# Fitting an antibody to a copper chaperone

A methionine sat in a loop of this bacterial copper chaperone, right beside the first of two closely spaced cysteines. The site around it was the target for an antibody Fv, which was edited round by round.

Target sequence: MIQTTIHIDGMMCGMCEAHINDAIRKAFSVKKVSASHGKGTAVVLSEEPLDESQLKHIIDETGYTFVSAQVGEPRKRFLGLF

Starting antibody: VH: QVQLVQSGAEVKKPGSSVKVSCKASGGTLRNRVISWVRQAPGQGLEWMGWIITKAGMINYAQKFQGRVIITADESSNTAYMELNSLKSEDTAVYYCAKPERYRYDGYLTSNGTGFGIWGQGTMVTVSS VL: DIVLTQTPLSLPVSLGDQASISCRSSQSLVDSHGDTLLHWYLQKPGQSPKLLIYKVSNRDSGVPDRFSGSGSGTDFTLKISRVEAEDLGVYFCSQDSDDGIITFGAGTKLELK

Backbone model:
Amino acid sequence: MIQTTIHIDGMMCGMCEAHINDAIRKAFSVKKVSASHGKGTAVVLSEEPLDESQLKHIIDETGYTFVSAQVGEPRKRFLGLF
Amino acid sequence: QVQLVQSGAEVKKPGSSVKVSCKASGGTLRNRVISWVRQAPGQGLEWMGWIITKAGMINYAQKFQGRVIITADESSNTAYMELNSLKSEDTAVYYCAKPERYRYDGYLTSNGTGFGIWGQGTMVTVSS
Amino acid sequence: DIVLTQTPLSLPVSLGDQASISCRSSQSLVDSHGDTLLHWYLQKPGQSPKLLIYKVSNRDSGVPDRFSGSGSGTDFTLKISRVEAEDLGVYFCSQDSDDGIITFGAGTKLELK
Repeated sequence: MIQTTIHIDGMMCGMCEAHINDAIRKAFSVKKVSASHGKGTAVVLSEEPLDESQLKHIIDETGYTFVSAQVGEPRKRFLGLF
Repeated sequence: QVQLVQSGAEVKKPGSSVKVSCKASGGTLRNRVISWVRQAPGQGLEWMGWIITKAGMINYAQKFQGRVIITADESSNTAYMELNSLKSEDTAVYYCAKPERYRYDGYLTSNGTGFGIWGQGTMVTVSS
Repeated sequence: DIVLTQTPLSLPVSLGDQASISCRSSQSLVDSHGDTLLHWYLQKPGQSPKLLIYKVSNRDSGVPDRFSGSGSGTDFTLKISRVEAEDLGVYFCSQDSDDGIITFGAGTKLELK
């Protein structure tokens, strides 16, 4: 299980978050995705690494702006409690 | 670094329409939020709506739904606000505004930061 | 829409005074992601509003540290530790909701006694 934190500029509301979540789910096999417009992030849990060039392409095509992505171990607060 | 320059003051008759422009320089409006806020003389600030240009997302304040049209032209780097069926109560200064980018948690973001960049305002006077 | 109630509406001060301005929201401003999108602006006479503080307590670039924001949930405060002449004007709080609706408080006029 891998956590990818994607920084995205241009989200203003929950509709923007839904747009990002749907685009990521459509393009990749993911366990969980949660975009936050206030934080300017989308946090993704997946079994496999997400290709950064593909991430940038998918996010930029939504009309929002990909800034960066960081890969790491899943944080407990994102996994839920187990 | 980004500046917003608005079109000049207008005097309008009741029942007419006004279209205010907001041109950005020093940065692009593409993939950016532009918001419109007005202020009647001696009154507070009133949000009218915003647009996210390439995403095609538009949101209007309920009070203005049906009378306001917010658009953007990416080729000219200009946003527009059109207000129809003008009344004397629409006499106000109309501002465009956008978020600025801040370094937050080590990353540049404009999300959730309010409006750091404002146009100079456009006075619209509606009189019979 | 979320209503922001500012108090006082007029705040007479002498230069060098501390000033405290309140903004109370009709409902919690903490969204489903734990963010609180409450901002403060200053509008000087004849000028556009200027952002002072975003996300409750973060000062905009170039804002002096005599300005501080605090609060949580529904109650928020802007404090000025030592009022200077350049601080006079109207202060507005503002909020952004998850559904993209933006509202402003009615304003607090900071003015000389």

Every structure and outcome here came from comparing computer predictions, and none was measured. Antibody residues are labelled heavy or light and numbered sequentially along each chain.

## Round 1: light D98F

The light D98F variant seemed, in the model, to bind far less strongly than the starting design. Light Asp98 had made a backbone-to-backbone hydrogen bond with target Gly14, despite the nearby negative charge of target Glu17. Phenylalanine removed that charge conflict but left no reliable pose, perhaps because of its bulk.

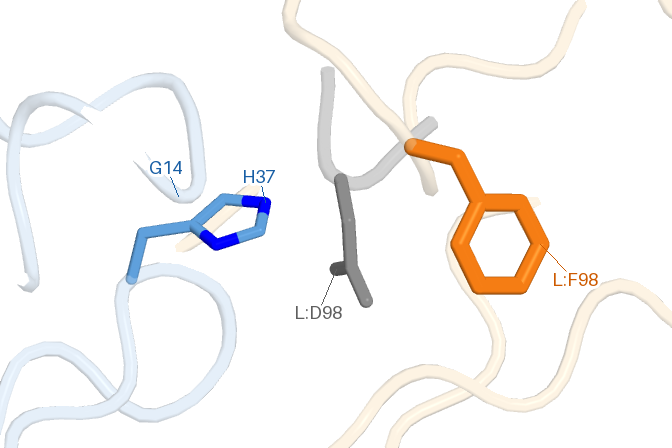
Light D98F overlaid on the earlier pose near target Gly14 and His37, with the old side chain gray, the new one orange and target residues blue. Throughout, dashed lines are the polar contacts of just the one model drawn; the text goes by what most predictions agree on, which may be fewer bonds.

## Round 2: heavy Y107W and T109A

Set against the current lead, heavy Y107W with T109A had far inferior predicted binding. Heavy Tyr107 had rested against target His7 and Gln70, hydrogen bonding to the latter, while heavy Thr109 only grazed target Asp9. Losing the tyrosine hydroxyl may have mattered, but the variant's pose was uncertain and neither edit was tested alone.

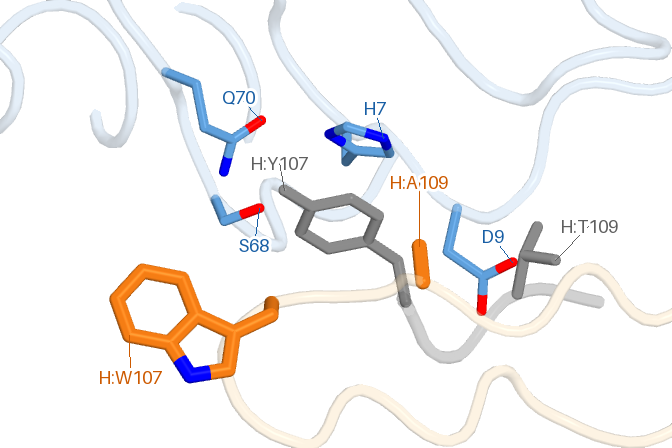
Heavy Y107W and T109A overlaid on the earlier pose, with target His7, Asp9, Ser68 and Gln70.

## Round 3: light G34F and I102P

Together, light G34F and I102P reduced predicted affinity. Light Gly34 had no consistent target contact, and light Ile102 merely brushed target Met12. The variant could not be placed reliably. Removing glycine and adding proline both restrict a backbone, so loop shape may have suffered.

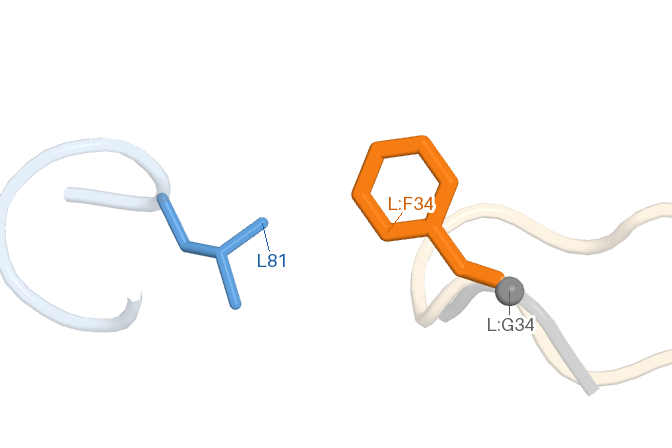
Light G34F with target Leu81.

## Round 4: light I102P

With light I102P alone, the antibody was expected to bind far less avidly than the current lead. Again, no trustworthy pose emerged. The isoleucine's faint contact with target Met12 hardly explained so large a loss, suggesting that proline distorted the third light-chain loop.

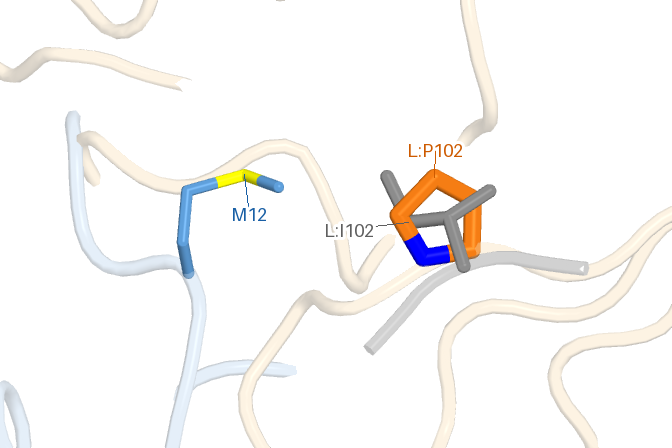
Light I102P overlaid on the earlier pose beside target Met12.

## Round 5: heavy W50I

The computed outcome of heavy W50I was a loss in binding. Heavy Trp50 had lain against target Met12 and Cys13, and with isoleucine the pose became uncertain. Aromatic faces pair well with sulfur-containing side chains, and a smaller, branched residue probably could not supply that surface.

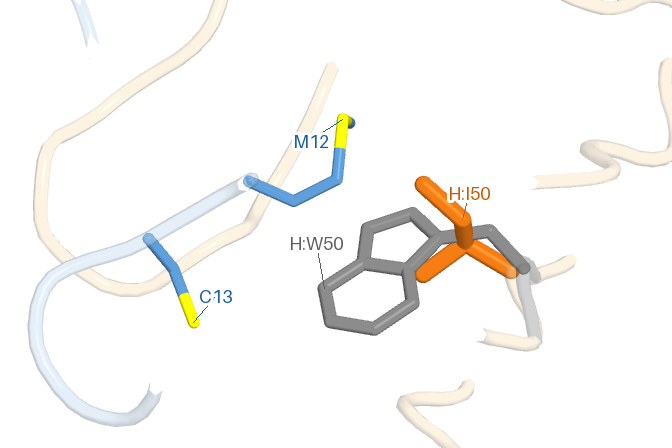
Heavy W50I overlaid on the earlier pose beside target Met12 and Cys13.

## Round 6: heavy M57L

Given heavy M57L, predicted binding stayed about level. Leucine nestled against target Met15 as methionine had, suggesting that either hydrophobic side chain served. Elsewhere, light His33 gained packing against target Glu17, and heavy Arg32 lost its salt bridge to target Asp9. The edit was not kept.

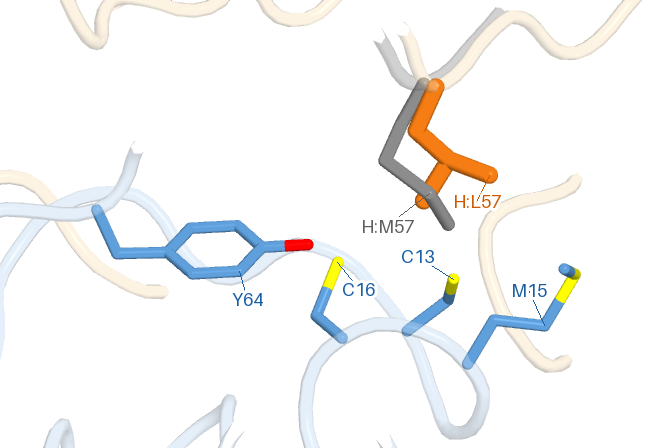
Heavy M57L among target Cys13, Met15, Cys16 and Tyr64.

## Round 7: light S97H

The modelled light S97H variant seemed to bind about as strongly as the current lead, which stayed in place. Light Ser97 had only skimmed target Met12 and His37, and histidine found no lasting partner. Light His33 lost its hydrogen bond to target Glu17 at little apparent cost.

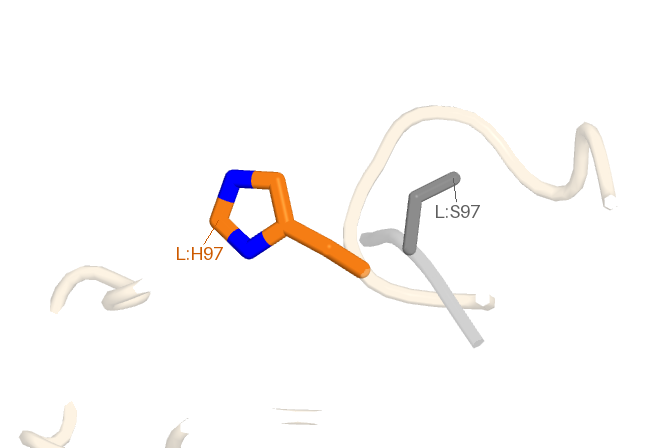
Light S97H, with no target residue close enough to draw.

## Round 8: heavy R32K

Compared with the current lead, heavy R32K was nearly indistinguishable in predicted binding and was set aside. Arginine had formed a salt bridge with target Asp9, whereas lysine held no regular contact. That particular bridge therefore looked dispensable.

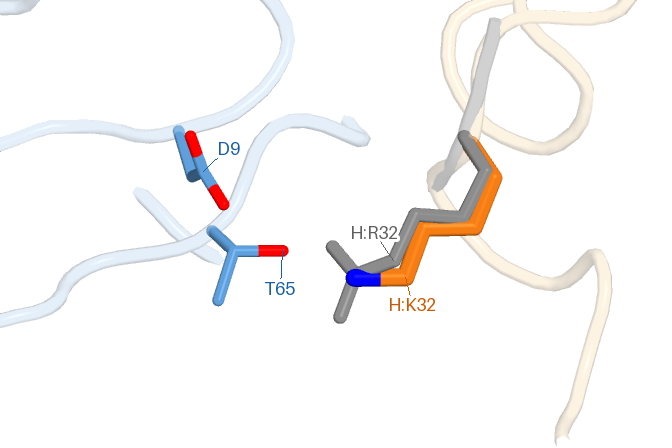
Heavy R32K with target Asp9 and Thr65.

## Round 9: heavy N111S and G112H

Heavy N111S with G112H was roughly neutral for predicted affinity and was not retained. Heavy Asn111 had hydrogen bonded to the target backbone at Ile8, Gly10 and Met11, while serine only grazed target Gly38 through Gly40. Heavy His112, like the glycine before it, scarcely reached the target. Heavy Val33 gained contact with target Gly10, but other contacts disappeared, leaving the even result unexplained.

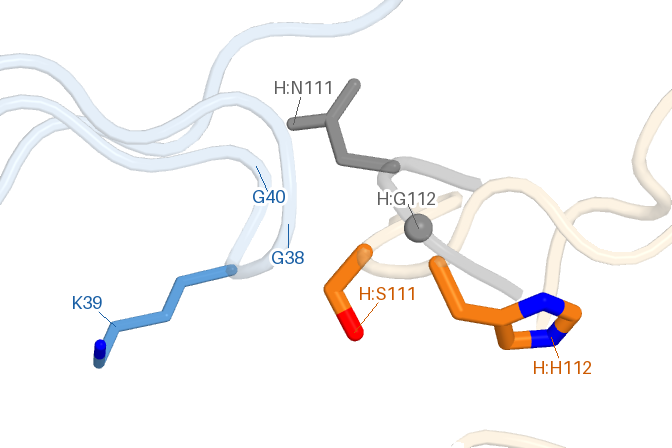
Heavy N111S and G112H near target Gly38, Lys39 and Gly40, with the old antibody overlaid on the new pose.

## Round 10: heavy V33A and light K55Y

The heavy V33A and light K55Y mutant was expected to bind more avidly, and it became the current lead. Heavy Ala33 kept valine's contact with target Met12. Light Tyr55 preserved lysine's hydrogen bond to the backbone of target Gly38 and also packed against that residue, as light Asp35 ceased to do. Glycine leaves its backbone accessible to a flat ring, a plausible benefit, though neither edit could be credited alone.

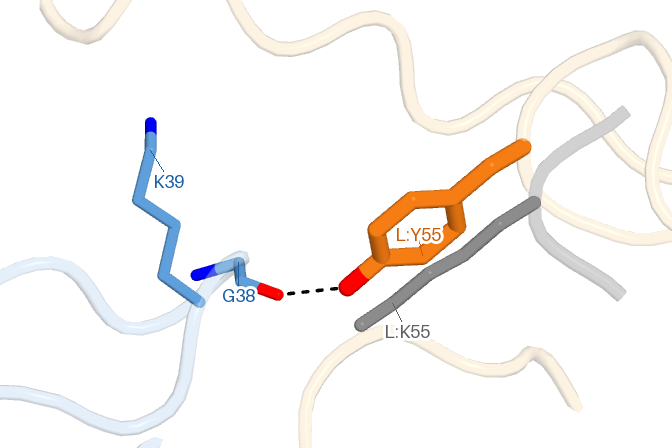
Light K55Y beside target Gly38 and Lys39.

## Round 11: heavy K54R and A55G

For heavy K54R with A55G, the predicted result was weaker engagement. Heavy Arg54 still met target Gly63, as lysine had. Heavy Ala55 had fitted against target Gly63 and Tyr64, but glycine retained only a glancing contact with Gly63. The missing methyl group was a possible cause, although the arginine could have contributed.

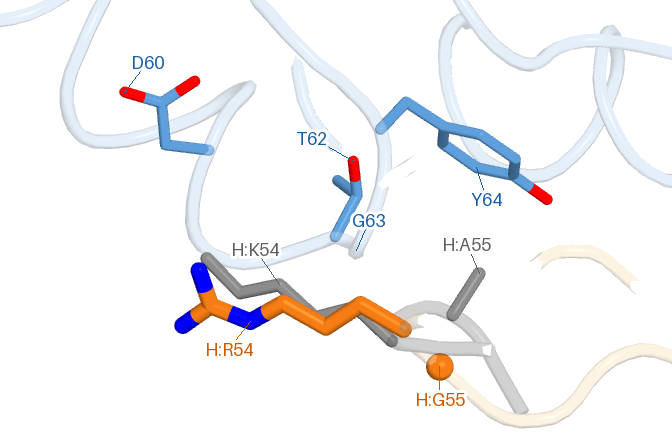
Heavy K54R and A55G with target Asp60, Thr62, Gly63 and Tyr64.

## Round 12: heavy W50R and K54G

With heavy W50R and K54G, computed binding dropped sharply. Heavy Arg50 reached target Met12 but lost tryptophan's contact with target Cys13, and heavy Gly54 hardly touched target Gly63. A new backbone hydrogen bond from heavy Ala55 to target Gly63 did not compensate, nor did heavy Met57 reaching target Cys16. Despite the paired edits, this was consistent with round 5 in favoring tryptophan.

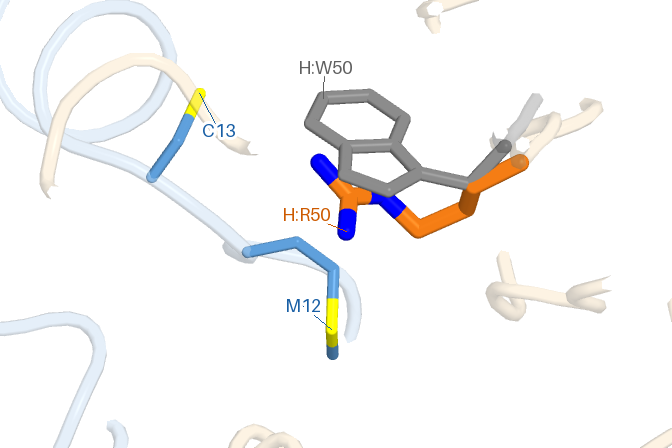
Heavy W50R beside target Met12 and Cys13.

## Round 13: heavy A33T

The heavy A33T edit enhanced predicted affinity and was carried forward. Threonine touched target Met12, as both alanine and valine had, so the benefit may have come from nearby adjustments. Heavy Arg30 settled against target Asp9 and Thr65, using its backbone to hydrogen bond to the latter. Heavy Asn31 and Arg32 gave up their bonds to that patch, and light Asp98 no longer sat close to the like charge of target Glu17.

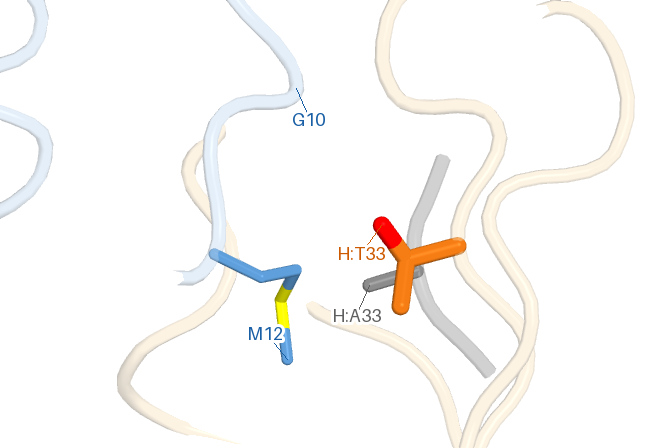
Heavy A33T with target Gly10 and Met12.

## Round 14: light L37I

The light L37I variant appeared, by prediction, to bind less strongly than the current lead. Both isomers leaned on target His37. Heavy Thr113 gained contact with target Met12, while heavy Gly112 lost a backbone hydrogen bond to target Met11. Branching nearer the backbone may have nudged neighboring loops, but the contacts offered no clear explanation.

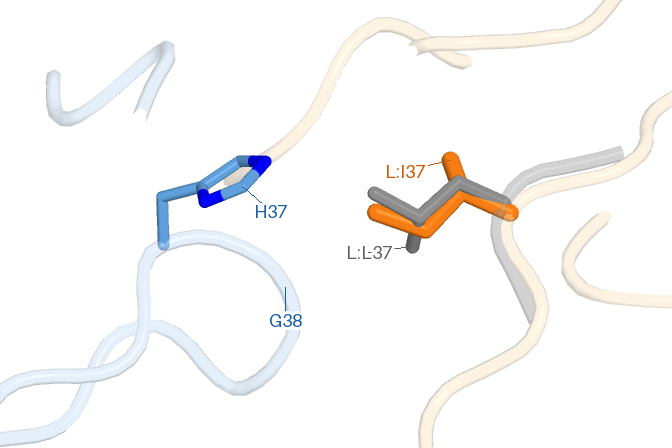
Light L37I beside target His37 and Gly38.

## Round 15: light D98S

Weighed against the current lead, light D98S showed inferior modelled binding. Serine kept the backbone hydrogen bond to target Gly14, though heavy Arg30 lost its packing against target Thr65. With both a small and a bulky replacement faring worse, aspartate may have helped shape its loop.

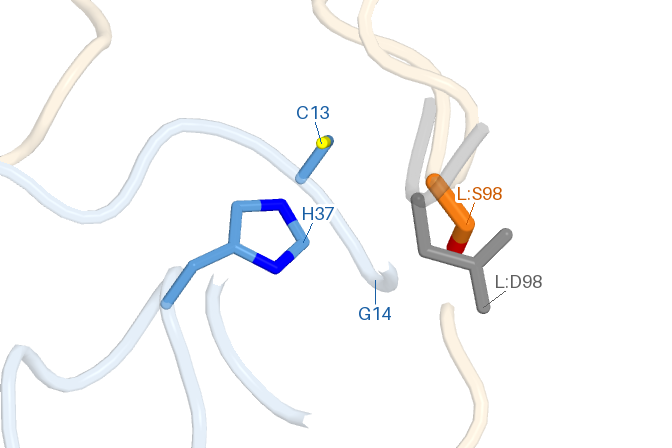
Light D98S with target Cys13, Gly14 and His37.

## Round 16: heavy T109R

The heavy T109R mutant was predicted to bind more avidly and took over as the current lead. Threonine had grazed target Asp9, yet arginine made no persistent target contact, so its effect was probably indirect. Heavy Arg101 gained packing against target Asp9 and Val67, as did heavy Thr113 against target Met12. In exchange, heavy Tyr104 and Tyr107 lost packing against target Lys39 and His7, respectively, and heavy Gly112 lost its bond to target Met11.

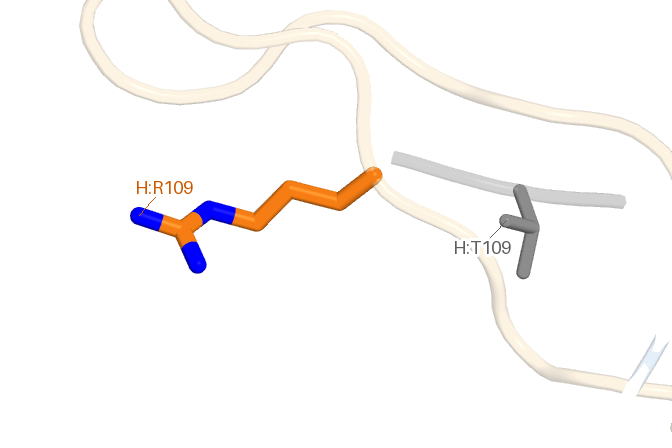
Heavy T109R, with the old antibody overlaid on the new pose and no target residue close enough to draw.

## Round 17: heavy K54P

Heavy K54P brought a loss in predicted engagement. Proline maintained lysine's contact with target Gly63. Elsewhere, light Leu37 gained contact with target His37, while heavy Arg101 parted from target Val67. The local contacts did not explain the decline, though proline may have constrained the loop unfavorably.

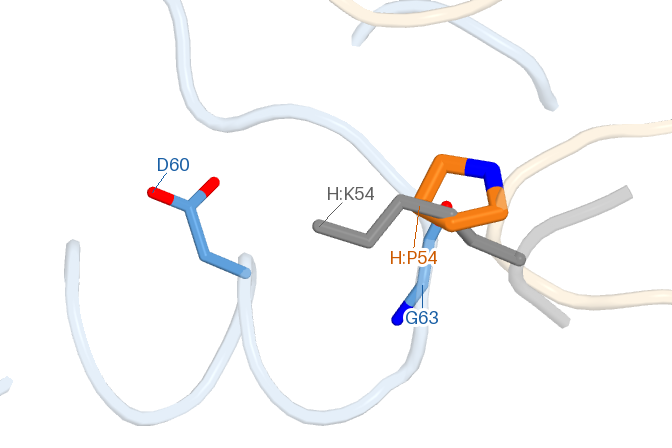
Heavy K54P beside target Asp60 and Gly63.

## What the target wants from a binder

The best design came from round 16, with far better predicted binding than the start and a confidently modelled interface. It carried heavy V33T (by way of alanine), heavy T109R and light K55Y.

Final antibody: VH: QVQLVQSGAEVKKPGSSVKVSCKASGGTLRNRTISWVRQAPGQGLEWMGWIITKAGMINYAQKFQGRVIITADESSNTAYMELNSLKSEDTAVYYCAKPERYRYDGYLRSNGTGFGIWGQGTMVTVSS VL: DIVLTQTPLSLPVSLGDQASISCRSSQSLVDSHGDTLLHWYLQKPGQSPKLLIYYVSNRDSGVPDRFSGSGSGTDFTLKISRVEAEDLGVYFCSQDSDDGIITFGAGTKLELK

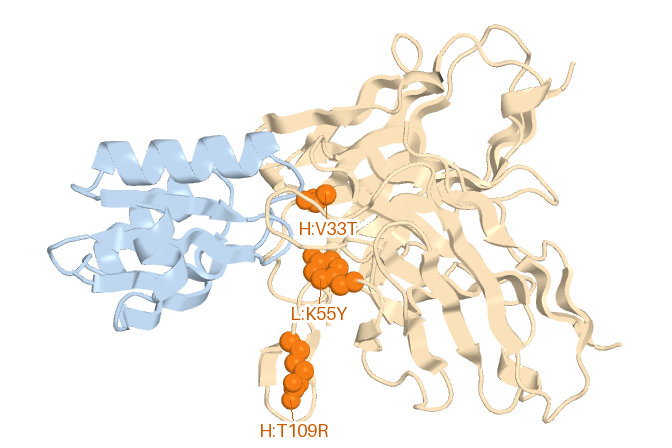
The final complex, with the target pale blue, the antibody pale orange and the changed side chains as orange spheres.

The predictions favored a largely hydrophobic cover for the target's sulfur-rich patch. Aromatic heavy Trp50 lay over target Met12 and Cys13, while heavy Thr33, Ile52 and Thr113 also surrounded Met12. Either methionine or leucine at heavy position 57 suited target Met15.

On one flank, the favored design placed heavy Lys54 and small Ala55 against target Gly63, with heavy Arg30 and positively charged Arg101 at target Asp9. On the other, it set light Tyr55 and Leu37 against target Gly38, polar light His33 at target Glu17, and acidic light Asp35 at target Lys39. Aspartate was preferred at light position 98 and arginine at heavy position 109, apparently for indirect reasons.

The predictions argued against replacing heavy Trp50, swapping light Leu37 for isoleucine, or putting proline at light position 102 or heavy position 54. Keeping a contact was often not enough, probably because the surrounding loops also had to keep their shape.